Researcher: How does a small helical binder grip a site where greasy strand side chains lie among charged groups and polar loops? The target is MinC, a probable septum site-determining protein from Neisseriales.

Target sequence: MTPAFDVKSARLDALAIRLYTSNITELETLLQQRADQYRNFKGMPFILDLYDFDEPSAFDTATICTLFAKHGLNIIGLRHHNTAWEDTASANGLAFVPAAASDGIPVSPPTTVEPVSISEPVKAQVISQPTVFVNTPIRTGQQVYAENADLIVTGMVSEGAEIIADGNIHVYGPMRGRALAGANGNRSAHIFIHSMQAELVSVAGIYRNFEQDLPPHLHKKPVQVSLKEDRLIIGAIDAE

Starting minibinder, 67 residues: GRRERLRAVREIRRIARALQRREPELSGYARLILRAADDAEYGDDPDAGLLVAQIHYRALQYRAARQ

Modeller: Every structure and binding outcome here comes from computation, with nothing measured. The binder uses its second and third helices. Its Leu32, Val52 and Ile55 make largely nonpolar contacts, while its Arg58 pairs with target Glu162, and its Arg63 and Arg66 with target Glu147.

Researcher: Binder Tyr57, in helix 3, has no lasting contact with MinC. What does Tyr57 to Phe do?

Modeller: Predicted binding is about the same, so the starting design remains the running best. Phe57, which lacks the hydroxyl, finds no steady partner either.

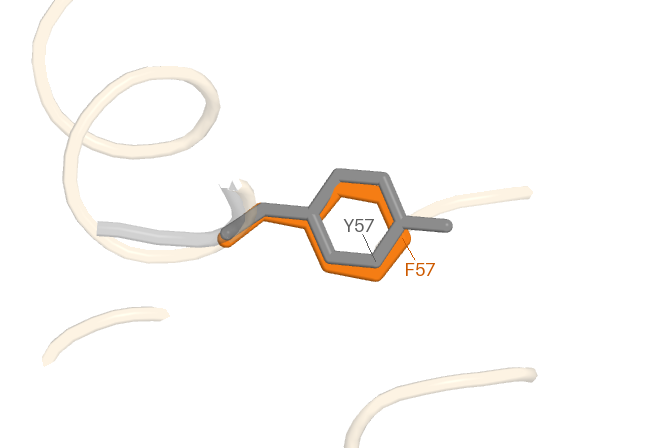
Tyr57 to Phe, with no target residue near enough to draw; close-ups show old side chains gray, new ones orange and target residues blue. In every panel, a dashed line is a polar contact in that particular model; the description keeps to bonds found in a majority of the models.

Researcher: What about Glu23 to Tyr in a loop, with Ile33 to Thr in helix 2? Neither original residue steadily touches the target.

Modeller: This mutant is predicted to bind better and becomes the running best. Neither new residue engages MinC, but the binder shifts: its Leu32, Tyr62 and Arg66 gain packing against target Gly185, Tyr145 and Glu147, respectively. The benefit may be indirect, and neither swap can be credited alone.

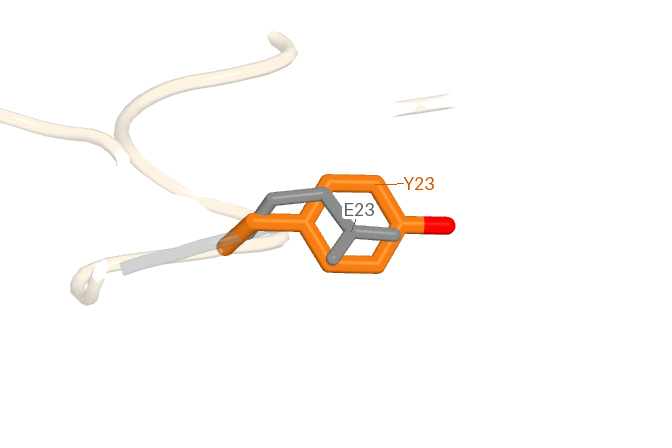
Glu23 to Tyr, with no target residue close enough to show.

Researcher: Binder Leu32 rests on target Ala183, Gly185, Ala204 and Gly205, while binder Asp39 touches and hydrogen-bonds to target Tyr207. How does Leu32 to Met with Asp39 to Leu fare?

Modeller: The predicted effect is strongly negative. Met32 keeps only Gly185 and Ala204, and Leu39 touches Tyr207 without the hydrogen bond. Poorer fit at either position could be responsible.

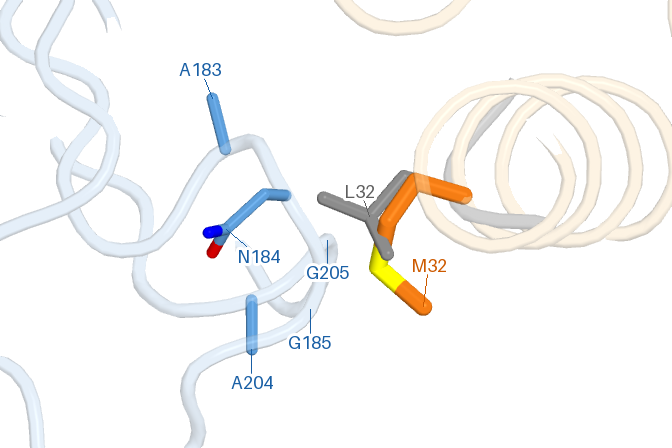
Leu32 to Met beside target Ala183, Asn184, Gly185, Ala204 and Gly205.

Researcher: Binder Gly28, in helix 2, just grazes target Asn184. What comes of Gly28 to Pro?

Modeller: The predicted effect is positive, and Pro28 joins the running best. It still only brushes Asn184, but binder Arg63 gains a salt bridge to target Asp166 as the pose adjusts. Proline restricts the backbone, which may steady this part of the helix.

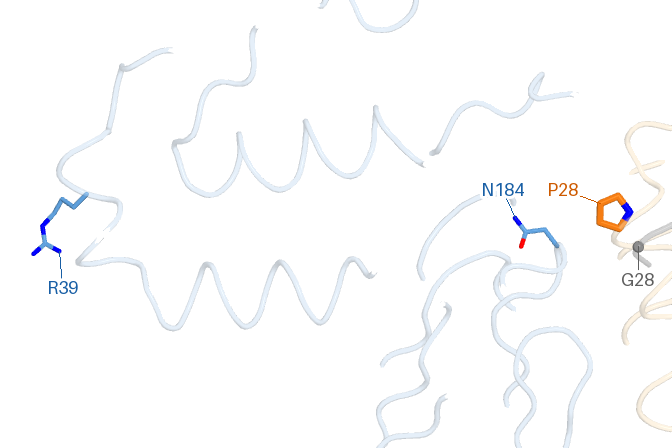
Gly28 to Pro with target Arg39 and Asn184.

Researcher: In helix 3, binder Tyr62 lies against target Tyr145. And Tyr62 to Lys?

Modeller: That mutant is predicted to bind worse, so Tyr62 stays. Lys62 hydrogen-bonds to target Gln143 instead, probably a poor exchange for packing between aromatic side chains.

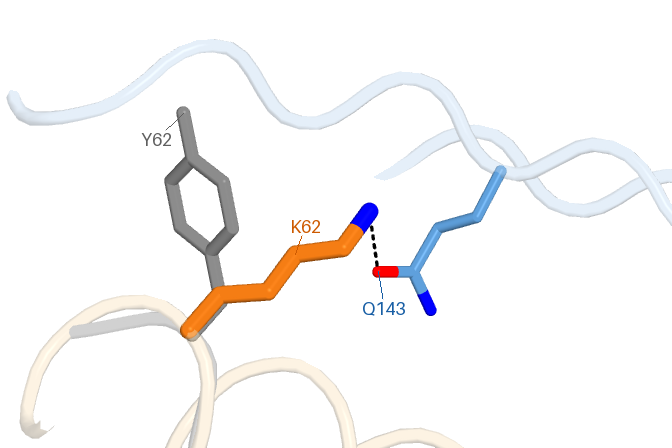
Tyr62 to Lys near target Gln143.

Researcher: Binder Ala59 also touches target Tyr145. What happens with Ala59 to Val?

Modeller: It is predicted to bind better, and the swap is carried forward. Val59 keeps Tyr145 and also reaches target Ile164, so the branched side chain probably fills nonpolar space that alanine leaves open. Binder Arg58 loses its packing on target Gln143, evidently a tolerable cost.

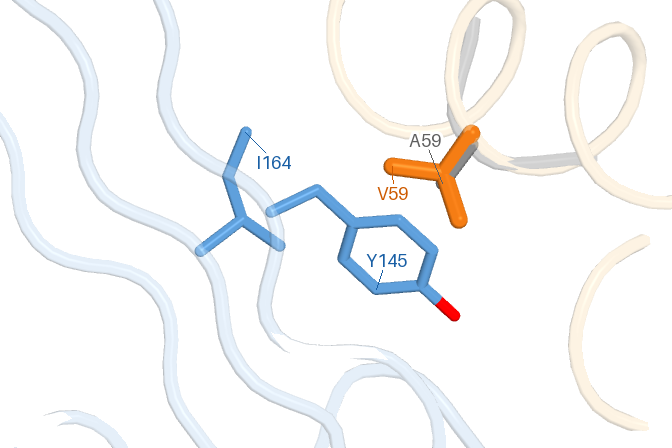
Ala59 to Val with target Tyr145 and Ile164.

Researcher: Binder Glu25, in a loop, has no steady partner, and binder Gly49 skims target Tyr207. What about Glu25 to Asn with Gly49 to Ala?

Modeller: The predicted effect is neutral, leaving the running best unchanged. Asn25 stays free and Ala49 still skims Tyr207. Binder Asp39 loses its hydrogen bond and packing with Tyr207, which suggests those contacts are not essential.

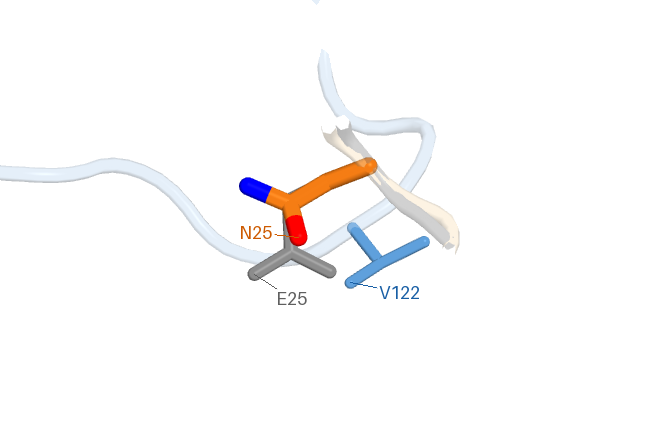
Glu25 to Asn near target Val122.

Researcher: Binder Ile55 sits on target Glu162, Ile164 and Leu180, and binder Tyr62 on target Tyr145. How does Ile55 to Lys with Tyr62 to Arg compare?

Modeller: This mutant is predicted to bind far worse. Arg62 still lies against Tyr145. Lys55 forms a salt bridge with Glu162, but leaves Ile164 and Leu180 and approaches the target's positive Arg178. Binder Leu32 also loses target Gly185. Lost nonpolar packing and charge repulsion are plausible causes, though this pair cannot separate the swaps.

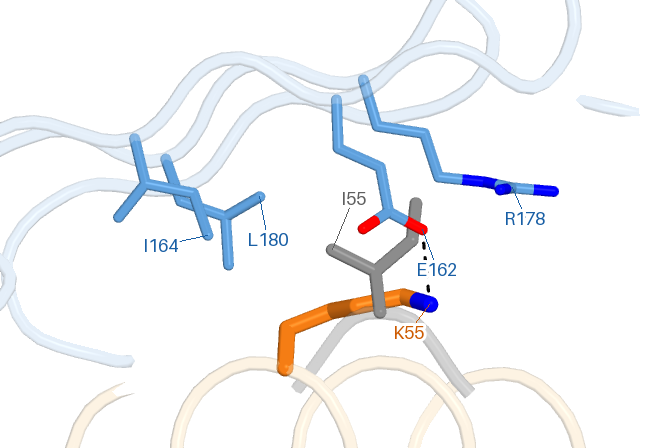
Ile55 to Lys among target Glu162, Ile164, Arg178 and Leu180.

Researcher: Binder Arg35, in helix 2, is near another positive charge, target Arg187. What does Arg35 to Asn do?

Modeller: Predicted binding hardly changes, and the swap is not kept. Asn35 has no steady target contact, so the repulsion it removes probably costs little.

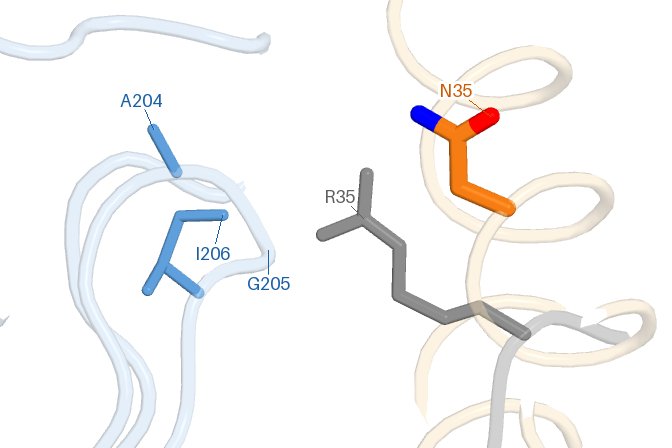
Arg35 to Asn with target Ala204, Gly205 and Ile206.

Researcher: Take Leu32 to Ile with Leu51 to Gln. Binder Leu32 covers the target's alanine and glycine patch, and binder Leu51 leans on target Arg178.

Modeller: The predicted effect is neutral, so the running best stands. Ile32 keeps target Ala183, Ala204 and Gly205 while losing Gly185, and Gln51 still leans on Arg178. Both seem to preserve enough of the original fit.

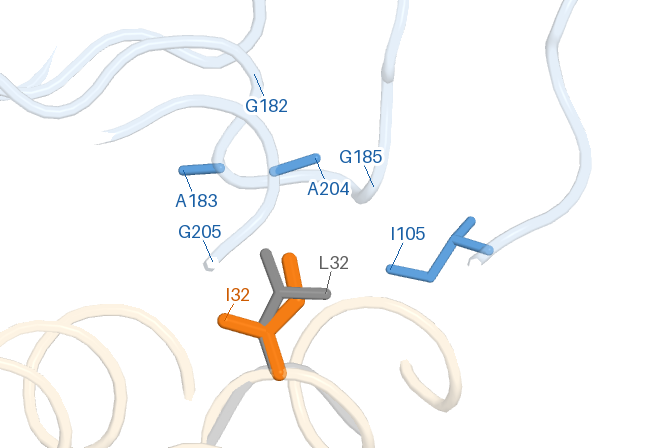
Leu32 to Ile beside target Ile105, Gly182, Ala183, Gly185, Ala204 and Gly205.

Researcher: Early in helix 3, binder Ala48 touches target Asn209. What about Ala48 to Val?

Modeller: It is predicted to bind about equally well, and Ala48 stays. Val48 adds target Tyr207, but binder Asp45 loses its hydrogen bond to Asn209 and binder Val52 leaves target Leu200. The gain and losses may cancel.

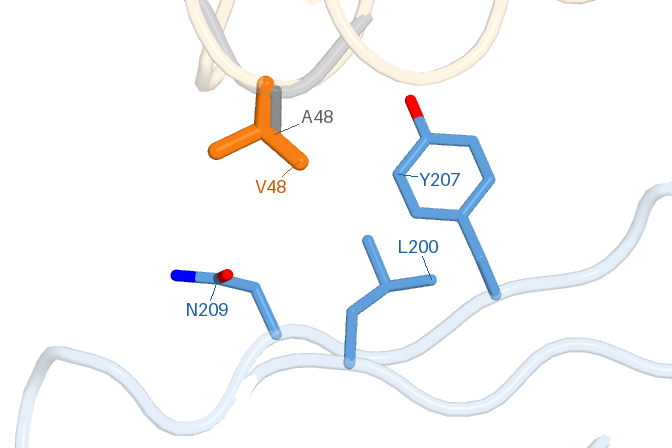
Ala48 to Val with target Leu200, Tyr207 and Asn209.

Researcher: And Glu25 to Gln, at the binder loop position with no steady partner?

Modeller: No real change is predicted, and the running best holds. Gln25 also stays clear of MinC, so this charge seems unimportant.

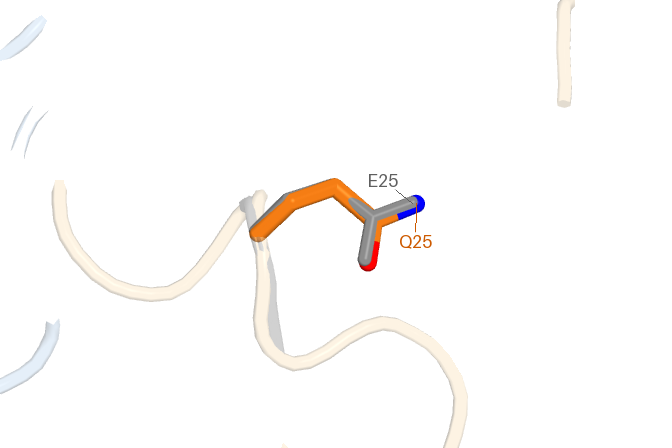
Glu25 to Gln, with no target residue within drawing range.

Researcher: Suppose Glu25 to His comes with Arg35 to Asn, replacing that free loop residue and the binder arginine near target Arg187.

Modeller: The predicted effect is again neutral, and neither swap is kept. Neither new residue makes lasting contact, consistent with both positions being peripheral.

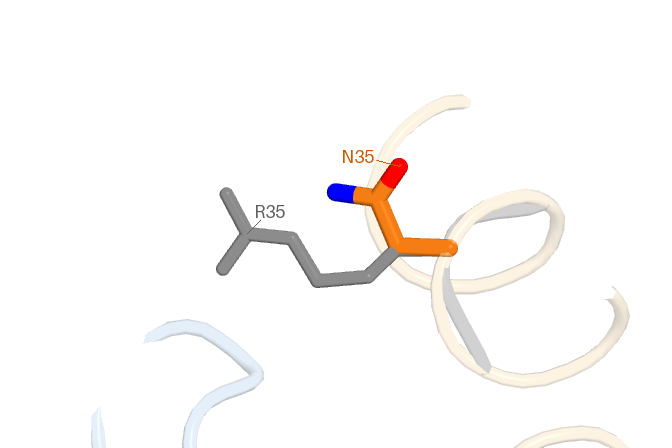
Arg35 to Asn, with no target residue close enough to appear.

Researcher: Binder Pro28 brushes target Asn184, and binder Asp39 hydrogen-bonds to target Tyr207. What follows from Pro28 to Gly with Asp39 to Pro?

Modeller: The mutant is predicted to bind far worse. Gly28 still brushes Asn184, Pro39 loses Tyr207, and binder His56 comes off target Ala183. The first swap undoes an earlier gain, while proline at 39 may distort helix 2 because it lacks a backbone amide hydrogen. Their shares are unknown.

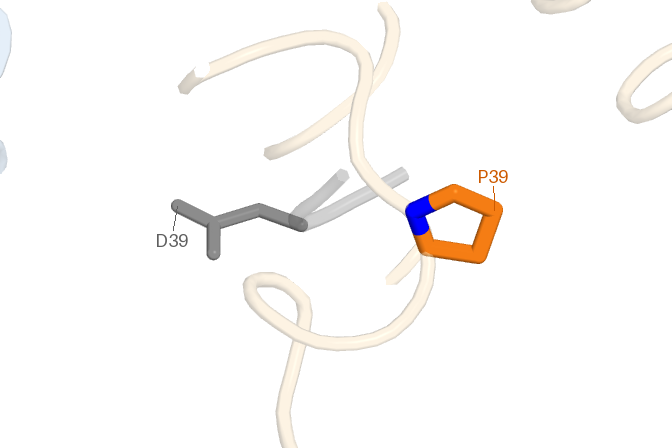
Asp39 to Pro, with no target residue near enough to draw.

Researcher: Binder Arg17, in helix 1, makes no steady target contact. Does Arg17 to Glu matter?

Modeller: Predicted binding stays level, and so the running best is unchanged. Glu17 is likewise off the interface, which probably explains why reversing the charge is tolerated.

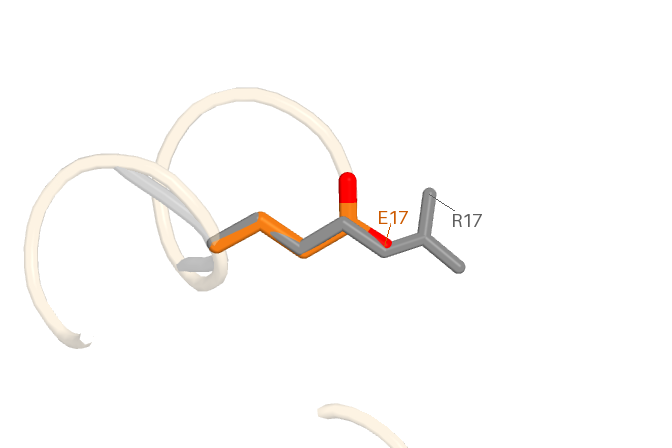
Arg17 to Glu, with no target residue in range.

Researcher: Binder Ile55 covers target Glu162, Ile164 and Leu180, and binder Val59 covers target Tyr145 and Ile164. What about Ile55 to Arg with Val59 to Ser?

Modeller: Here the predicted effect is strongly negative. The binder cannot be placed reliably, so its new contacts are unknown. Making both residues polar plausibly removes its grip around Ile164.

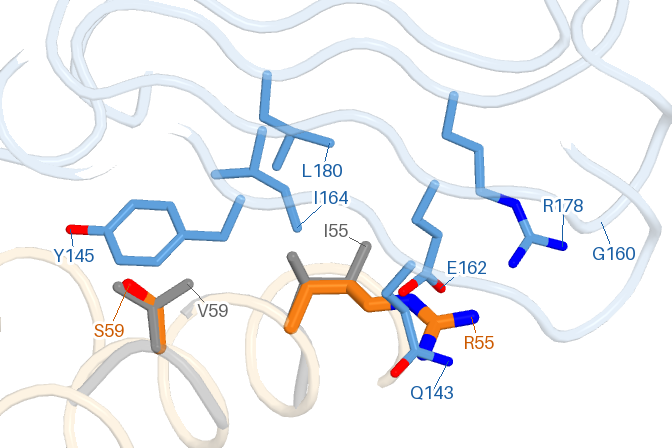
Ile55 to Arg and Val59 to Ser, overlaid on the earlier pose, with target residues including Tyr145, Glu162, Ile164, Arg178 and Leu180.

Researcher: What does Ile55 to Lys do alone, starting from those same contacts with target Glu162, Ile164 and Leu180?

Modeller: It is predicted to bind far worse, so this swap needs no change at 62 to do harm. Lys55 touches Leu180 and forms a salt bridge with Glu162, but loses Ile164 and lies near target Arg178. The salt bridge apparently cannot repay the lost packing, the repulsion and the cost of taking a charge out of water.

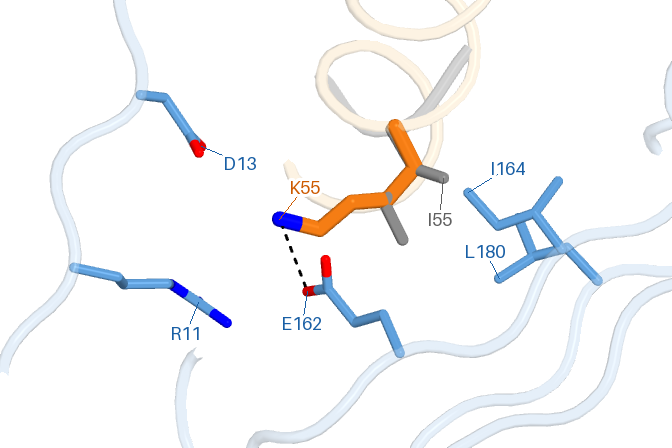
Ile55 to Lys with target Arg11, Asp13, Glu162, Ile164 and Leu180.

Researcher: Binder Val52, in helix 3, nestles against target Leu200 and Tyr207. How does Val52 to Phe fare?

Modeller: A large negative effect is predicted. Phe52 keeps those partners and adds target Leu180, Ser202 and Gly205, but binder Leu32 loses target Gly185 and binder His56 loses target Ala183. The ring may be too bulky, prying its neighbours out of place.

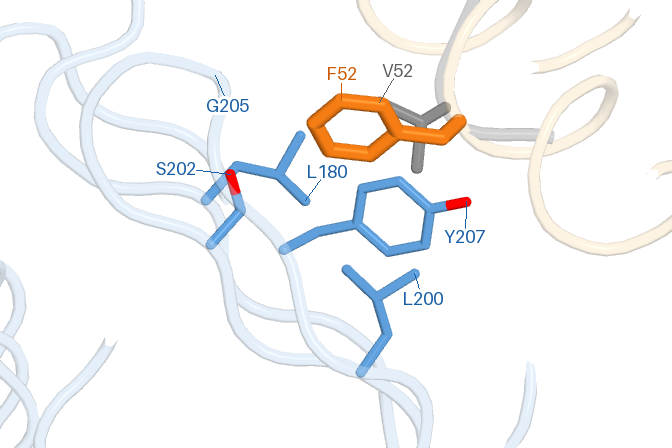
Val52 to Phe among target Leu180, Leu200, Ser202, Gly205 and Tyr207.

Researcher: Which design is best overall?

Modeller: The one carrying Glu23 to Tyr, Ile33 to Thr, Gly28 to Pro and Ala59 to Val. It is predicted to bind far better than the start, with a confidently modelled interface.

Final sequence: GRRERLRAVREIRRIARALQRRYPELSPYARLTLRAADDAEYGDDPDAGLLVAQIHYRVLQYRAARQ

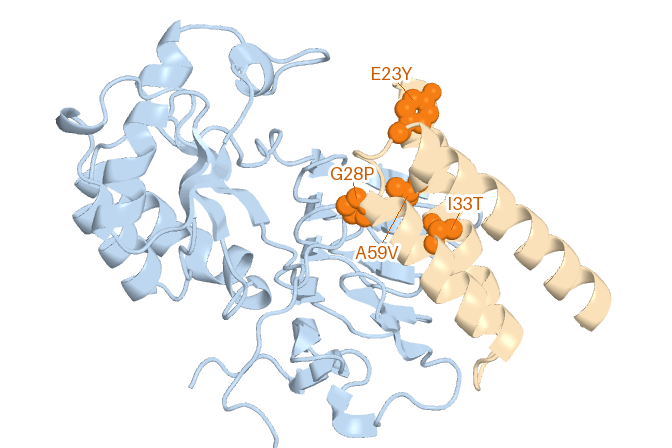
The final complex, with the target pale blue, the binder pale orange and side chains that differ from the start as orange spheres.

Researcher: What does this target want from a binder?

Modeller: The predictions favor medium-sized nonpolar side chains along helix 3: Val52 on target Leu200 and Tyr207, Ile55 on target Ile164 and Leu180, and Val59 on target Tyr145 and Ile164, with aromatic Tyr62 also against Tyr145. In helix 2 they favor Pro28, and accept leucine or isoleucine at 32 over the target's alanine and glycine patch. Binder Tyr23 and Thr33 are supported only as a pair.

Polar contacts surround that core. Binder Tyr29 and Arg63 meet target Asp166, binder Arg58 meets target Glu162, and binder Arg63 and Arg66 meet target Glu147, although no swap tests these binder residues. The swaps at binder positions 17, 25, 35 and 57 make little predicted difference.

The predictions argue against a positive charge at 55, even with a salt bridge available, a bulky ring at 52 and lysine at 62. Methionine at 32, leucine or proline at 39 and serine at 59 are also suspect, though each appears only alongside another swap.